# Side-chain swaps in a nanobody against a glutathione S-transferase family protein

Target, a glutathione S-transferase family protein from Rhodobacterales: MAYHLYWLSGVPSVWRVMLALNLKKIRYTETRFDPGSAEMSDPSFLQINPRGQVPVLMTPDGPIRESLAILAYLDRVKSEPPLFGRSATEAGVIWQWIMDYENHLRGAMVTLATIAFTGEQKTRAADLAGAMQVGVREFATILHRLRLMPWLGGNKISAADIVLYPGIQWMRRSLDHLEPSELHDMMHNPALKNWEQKIERLPKFERTVPPGWSTDAPMNIVGLA

Starting nanobody (VHH): QLQLQESGPGLVKPSETLSLTCTVSGGSVKSLSYYWGWIRQPPGKGLEWIGDIRGRRNPKYNPSLENRVTISVDTSKNQFSLKLSSVTAADTAVYYCARFESLGVGKLRLAVRGQGTLVTVSS

Predicted complex (target, then binder):
Amino acid sequence: MAYHLYWLSGVPSVWRVMLALNLKKIRYTETRFDPGSAEMSDPSFLQINPRGQVPVLMTPDGPIRESLAILAYLDRVKSEPPLFGRSATEAGVIWQWIMDYENHLRGAMVTLATIAFTGEQKTRAADLAGAMQVGVREFATILHRLRLMPWLGGNKISAADIVLYPGIQWMRRSLDHLEPSELHDMMHNPALKNWEQKIERLPKFERTVPPGWSTDAPMNIVGLA
Amino acid sequence: QLQLQESGPGLVKPSETLSLTCTVSGGSVKSLSYYWGWIRQPPGKGLEWIGDIRGRRNPKYNPSLENRVTISVDTSKNQFSLKLSSVTAADTAVYYCARFESLGVGKLRLAVRGQGTLVTVSS
């Protein structure tokens, strides 16, 4: 069985797929694109993904685009550990956390990252304040959950944790370049840090860490939106 | 419980390289939530930040020292290290390894430090 991952360094949706592949102990080969490279616009790649975006997972059954679709595929190919639970309630709660992030927090993360890494703090001050306010609201809910449960989805690691963890790391990196705020304090909550450490102790976690995070040089934010 | 322990020579000759290692127990240098770094206190003076590193990121250094300082991480031994080249008597200080938290641009909070080790630069 041969799986092949097309990816860019640091892209949160790529990181989700790498975490899932590692958690399920699925071996894969990979092609890493450079940010902004012409390779993603090549007709051969556009036949694999018409938007010219990553991640794309090549499978024995053909290419699959979109990180959540890839996670769903991997969970059906290899059921253990289950990413989407075993019951209606478990699946509903896991998907609720995924969709809360996708619909209500990811936009704030993208705004924070864009402003932080393009130097727009002054010219986009109102957008920054709004994104910070959204972050405070959404993290209050996340922190409350992690005080009560070891994982976002419940008693076991799930797709909720895999989906949110990369976005939260982007928020941390963005906040390192922004003026101190309430959100900075919330990101140092022990429940959050304990949760992150559990993910970071997963087998072969280091192989998923974006290699492009080795620099503080201006970052390509393509793929965050 | 997290513990940080400095090790290395206490005496270094002028123009040579000061080399220290910090061994981390009860935590992991792989953590992406923390910065790992070095501070020092020259005799009779306040604490001076030398530099830090987060996981596998490039280190950041105090501009006054950056020509001479290297911080690196050995994840297999759960250690991080300091090298300061071309030392002079002005580099005599108690050196501490430390774990920091970022509170935003230009603001790190010292979360945990080691007990410190005196390094004397003397001919």

The site spanned target helices bearing Arg172, Asp176, His188, Lys193 and Glu206, along with loops around Leu178 and Trp213. It mixed charges of both signs with aromatic and hydrophobic surface, and the nanobody reached it with all three binding loops, CDR1, CDR2 and CDR3. Residues are numbered sequentially along each chain, not by an antibody scheme.

All structures and binding effects here came from computation, not experiment. Each design was built from and compared with the baseline, meaning the best design up to that point.

## CDR1 and its neighboring loops

The first design combined Y34D in CDR1 with K107D in CDR3, and it underperformed in silico. The binder's Tyr34 had rested against target Lys193, while its Lys107 only grazed target Pro180. An aspartate near a lysine might seem attractive, but it gives up the broad ring that can lie along the lysine's carbon chain. The variant could not be placed reliably on the target, so that explanation is an inference, and either swap could have been responsible.

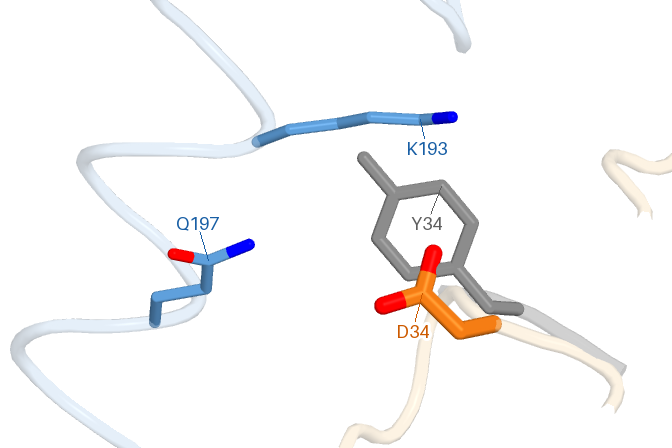
Y34D near target Lys193 and Gln197, with the variant laid onto the earlier pose, the old side chain gray, the new one orange and target residues blue. Only one of the repeated predictions is pictured each time, with dashes for its possible hydrogen bonds; the text counts only contacts that most of the models share.

Together, R57D, N58Y and V105K were predicted to be damaging. In the baseline, the binder's Arg57 lay against target Trp213 and its Asn58 against target Thr215. Binder Val105 nestled along target His177, Leu178 and Glu179, with backbone-to-backbone hydrogen bonds to Asp176 and Leu178. Valine favors an extended backbone, so a flexible lysine may have unsettled that pairing, but no dependable structure emerged to show this.

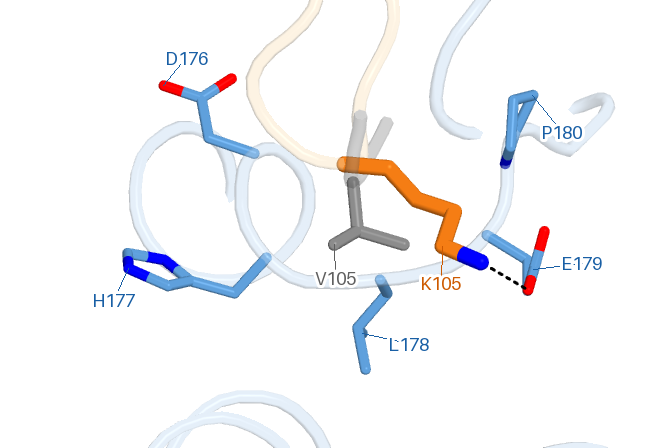
V105K beside the target stretch from Asp176 to Pro180.

With Y34F alone, the nanobody was less likely to bind, by the model. Phenylalanine kept the ring that had met target Lys193 and lacked only the hydroxyl, yet the binding geometry became uncertain. This suggests that the polar tip of binder Tyr34 mattered, although its starting contacts did not show why.

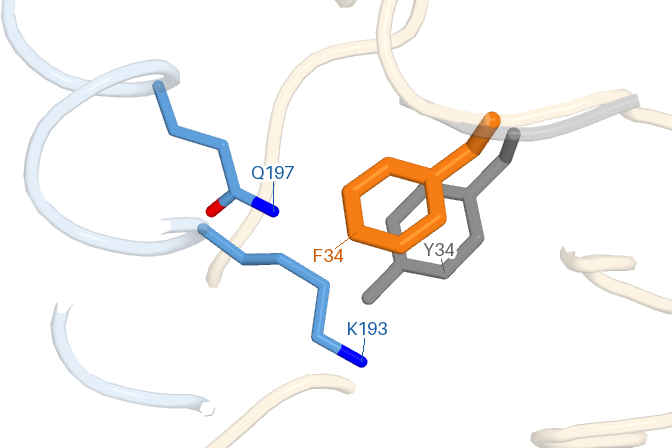
Y34F with target Lys193 and Gln197.

The single swap L32I underperformed in silico. Binder Leu32 had sat against target Trp15, Glu200 and Phe205, whereas the variant found no convincing placement. Isoleucine is just as large and similarly hydrophobic, but it branches closer to the backbone. The shape of the side chain therefore probably mattered at this partly aromatic patch.

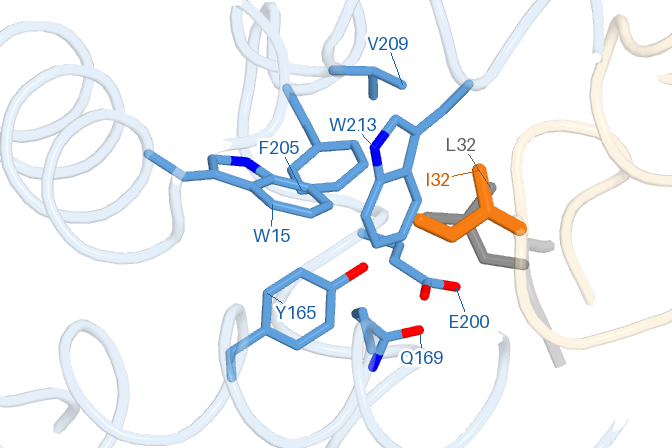
L32I among target residues including Trp15, Glu200 and Phe205.

A design carrying S33E, Y35W and L103Y was less likely to bind, according to the model. The binder's Ser33 had touched target Arg172 and Lys193, its Tyr35 had hydrogen-bonded to target Asp176, and its Leu103 had skimmed the target near His184 and His188. Every swap added bulk, so crowding may have outweighed any attraction between the new glutamate and its positive neighbors. The new contacts were too uncertain to read.

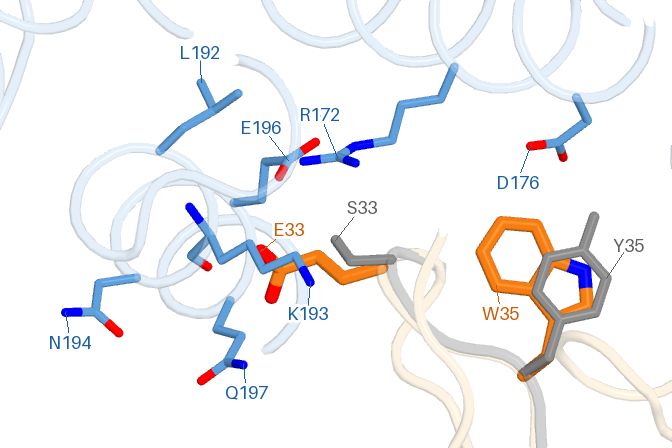
S33E and Y35W laid onto the earlier pose, near target Arg172, Asp176 and Lys193.

The combination of R56K, R57Q and S102K was predicted to be damaging. Binder Arg56 had only brushed target Glu206, and binder Arg57 had leaned on target Trp213. Binder Ser102 had hydrogen-bonded to target Asp176 and, through its backbone, to target His188. Lysine may have been too long for the serine's place despite its complementary charge, but the variant had no trustworthy pose and the swaps were not separated. The starting design remained the baseline.

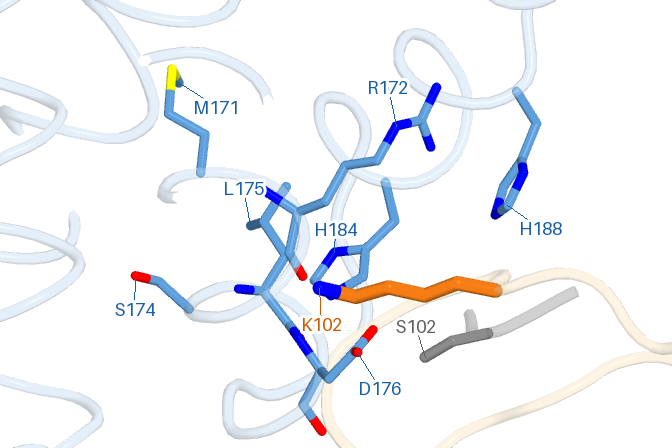
S102K laid onto the earlier pose, with target residues including Asp176 and His188.

## CDR2 and the surface from Arg172 to Asp216

Pairing R54S with G55L gave a design that outperformed the baseline in silico by a wide margin. Binder Arg54 had formed a salt bridge with target Asp176, and the serine replacing it made no lasting contact. Binder Leu55 reached target Val209, where glycine had offered no side chain.

The pose also shifted. Binder Arg56 now lay against target Arg172, despite their like charges, with a backbone hydrogen bond to target Arg173 and a salt bridge to target Asp176. The gain may have come from the added hydrophobic contact, from this reseating of the loop, or both. The two swaps were carried forward together.

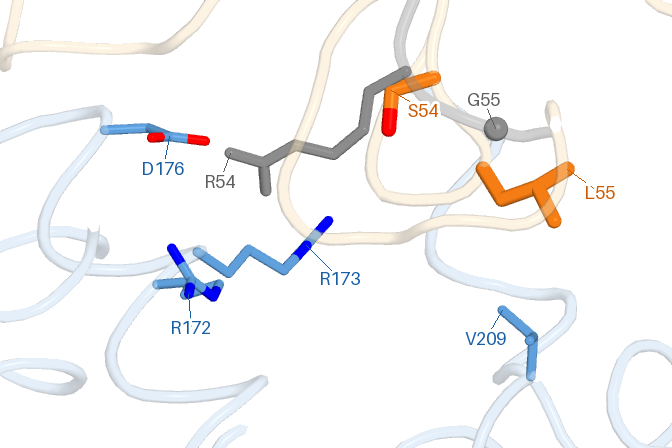
R54S and G55L with target Arg172, Arg173, Asp176 and Val209.

On this new baseline, S33Y, R56G and R57E made the nanobody far less likely to bind, by the model. Glycine removed the binder's Arg56 side chain, which had paired with target Asp176 and lain against target Arg172, Arg173 and Trp213. Tyrosine put a large ring where binder Ser33 had met target Arg172 and Lys193, and glutamate reversed the charge of the lightly engaged binder Arg57. No reliable complex was predicted, leaving both lost contacts and crowding as plausible causes.

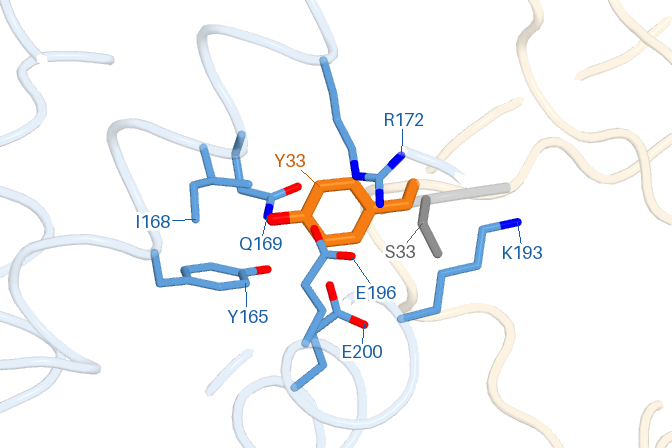
S33Y laid onto the earlier pose, among target residues including Arg172, Lys193 and Glu196.

N58A by itself was predicted to be advantageous. Binder Asn58 had contacted target Ser214, Thr215 and Asp216, hydrogen-bonding to the Thr215 backbone and to Asp216. Alanine stayed against Thr215 and Asp216, while its own backbone bonded to the target's Trp213 backbone and to Asp216. A smaller side chain apparently let the main chain engage this loop directly. The swap joined the baseline.

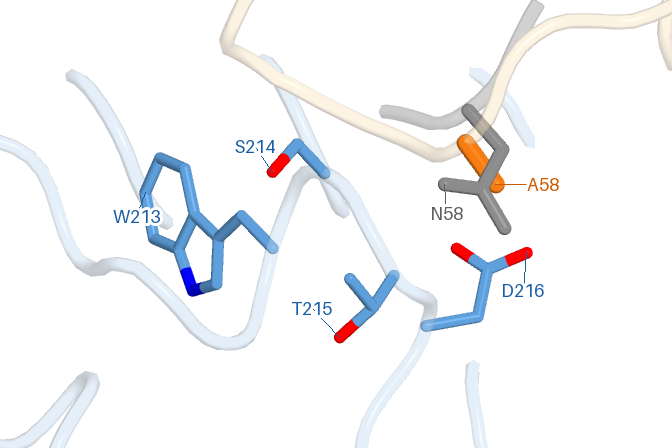
N58A against target Trp213, Ser214, Thr215 and Asp216.

## The Lys193 patch, the Trp213 loop and CDR3

The next design, S33A, outperformed the baseline in silico. Binder Ser33 had by then been touching target Lys193 and hydrogen-bonding to target Glu196, and alanine kept only the Lys193 contact. Elsewhere, binder Val105 gained contact with target His177, while hydrogen bonds were lost between binder Glu101 and target His188 and between binder Gly106 and target Asp176. These changes did not clearly explain the gain. Ala33 was carried forward.

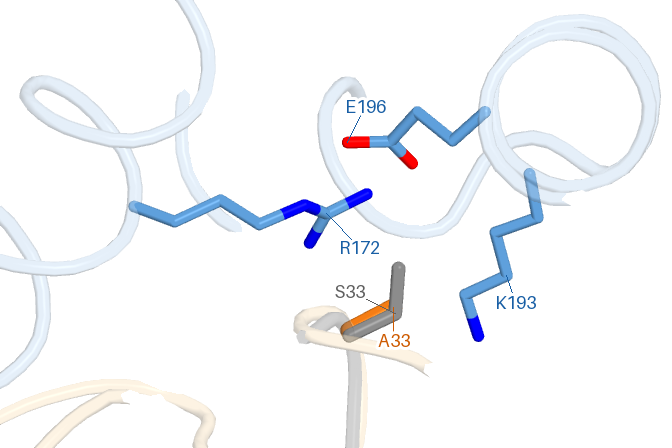
S33A with target Arg172, Lys193 and Glu196.

Restoring asparagine with A58N was predicted to be severely damaging. Binder Asn58 again touched target Ser214, Thr215 and Asp216 and bonded to the Thr215 backbone, but the alanine's backbone bonds to target Trp213 and Asp216 disappeared. Binder Lys30 also stopped resting against target Glu206. With the swap now made in both directions, the predictions consistently preferred alanine, probably for the main-chain bonding it allowed.

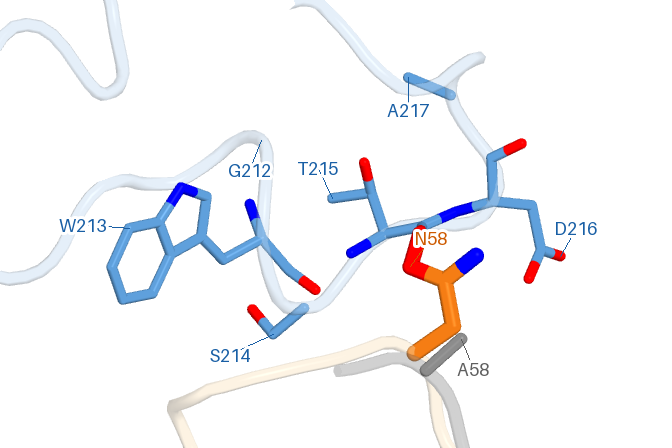
A58N beside the target stretch from Gly212 to Ala217.

When A58N came with E101N and G104F, the design underperformed heavily in silico. Besides giving up Ala58, the binder lost the charge of Glu101, which had formed a salt bridge with target Lys193 and lain against target His188. It also gained a bulky ring at Gly104, previously in glancing contact with the target around Leu175 and Pro180. Its placement was unresolved, and since A58N alone had been so costly, the other swaps could not be judged individually.

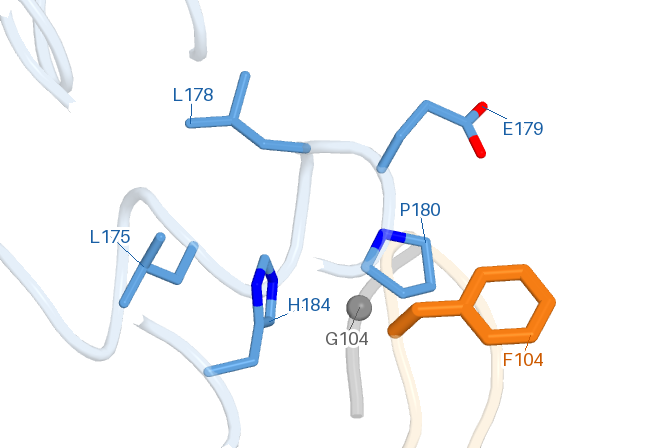
G104F laid onto the earlier pose, near target Leu175, Leu178, Pro180 and His184.

R57K with S102V was predicted to be tolerated, leaving the design about level with the baseline. Binder Lys57 stayed at the fringe of target Trp213 and Ser214, much like the arginine. Binder Val102 traded the serine's hydrogen bond to target Asp176 for simple contact and kept the backbone bond to target His188. Backbone bonds from binder Ala58 to target Asp216 and from binder Val105 to target Asp176 were lost. The serine hydroxyl thus seemed dispensable here, but neither swap was kept.

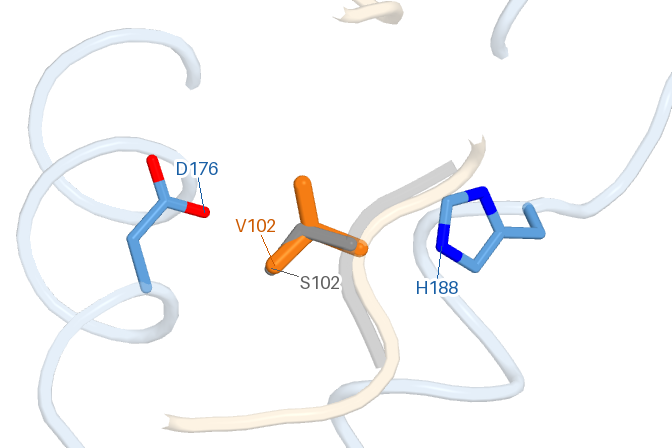
S102V with target Asp176 and His188.

With A33S, Y35V and A111D, the nanobody was more likely to bind, by the model. The restored binder Ser33 touched target Arg172 as well as Lys193. Binder Val35 gave up the tyrosine's hydrogen bond to target Asp176, and binder position 111 had no persistent target contact before or after.

Meanwhile, binder Arg57 gained a salt bridge to target Asp176. Binder Arg56 no longer held its charge close to target Arg172, though it also stopped leaning on target Arg173, and binder Ala58 lost its bond to target Asp216. Better charge pairing may explain the gain, but no single swap could be credited. All three were kept.

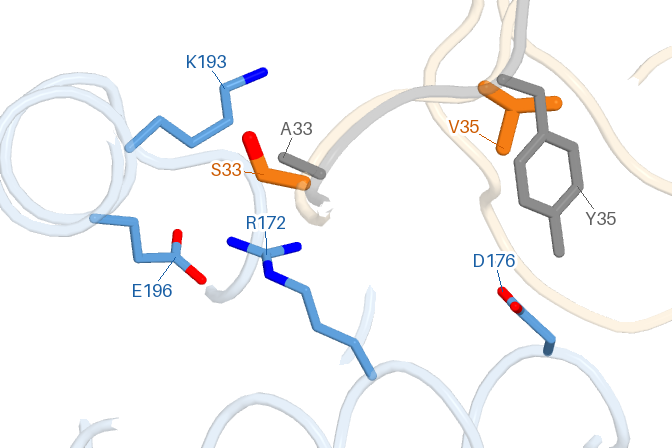
A33S and Y35V with target Arg172, Asp176, Lys193 and Glu196.

## The whole interface

That last design was the best of the series and, by the model, far more likely to bind than the start. It differed from the start by Y35V, R54S, G55L, N58A and A111D.

Final nanobody: QLQLQESGPGLVKPSETLSLTCTVSGGSVKSLSYVWGWIRQPPGKGLEWIGDISLRRAPKYNPSLENRVTISVDTSKNQFSLKLSSVTAADTAVYYCARFESLGVGKLRLDVRGQGTLVTVSS

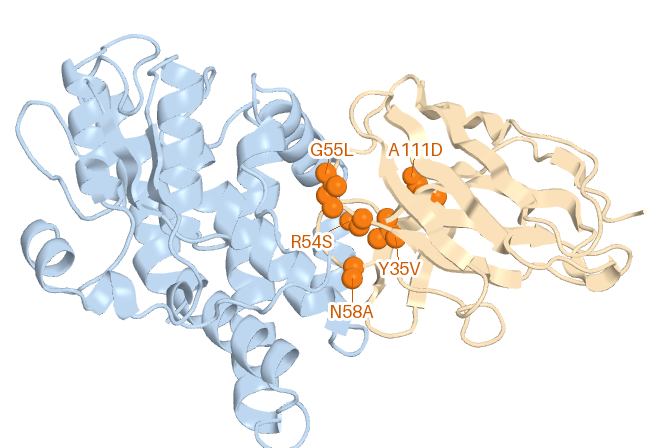
The final complex, with the target pale blue, the binder pale orange and the side chains that differ from the start as orange spheres.

In CDR1, the predictions favor a binder with leucine at 32 against target Trp15 and tyrosine at 34 against target Lys193, where even isoleucine and phenylalanine, respectively, were disfavored. The leading designs also kept a small serine or alanine at 33 and a positive Lys30 facing target Glu206.

In CDR2, they favor Ser54 and Leu55 as a pair, arginines at 56 and 57 within reach of target Asp176 (though lysine at 57 was tolerated in one design), and especially alanine at 58 beside the target's Trp213 loop. In CDR3, the favored binder offered an acidic Glu101 to target Lys193, a compact residue at 102, and Val105 with its backbone paired to target Asp176 and Leu178.

The predictions argue clearly against asparagine at binder position 58. More tentatively, because these swaps came in groups, they argue against bulk at 33 or 104, lysine at 102 or 105, and removing the charge at 56 or 101.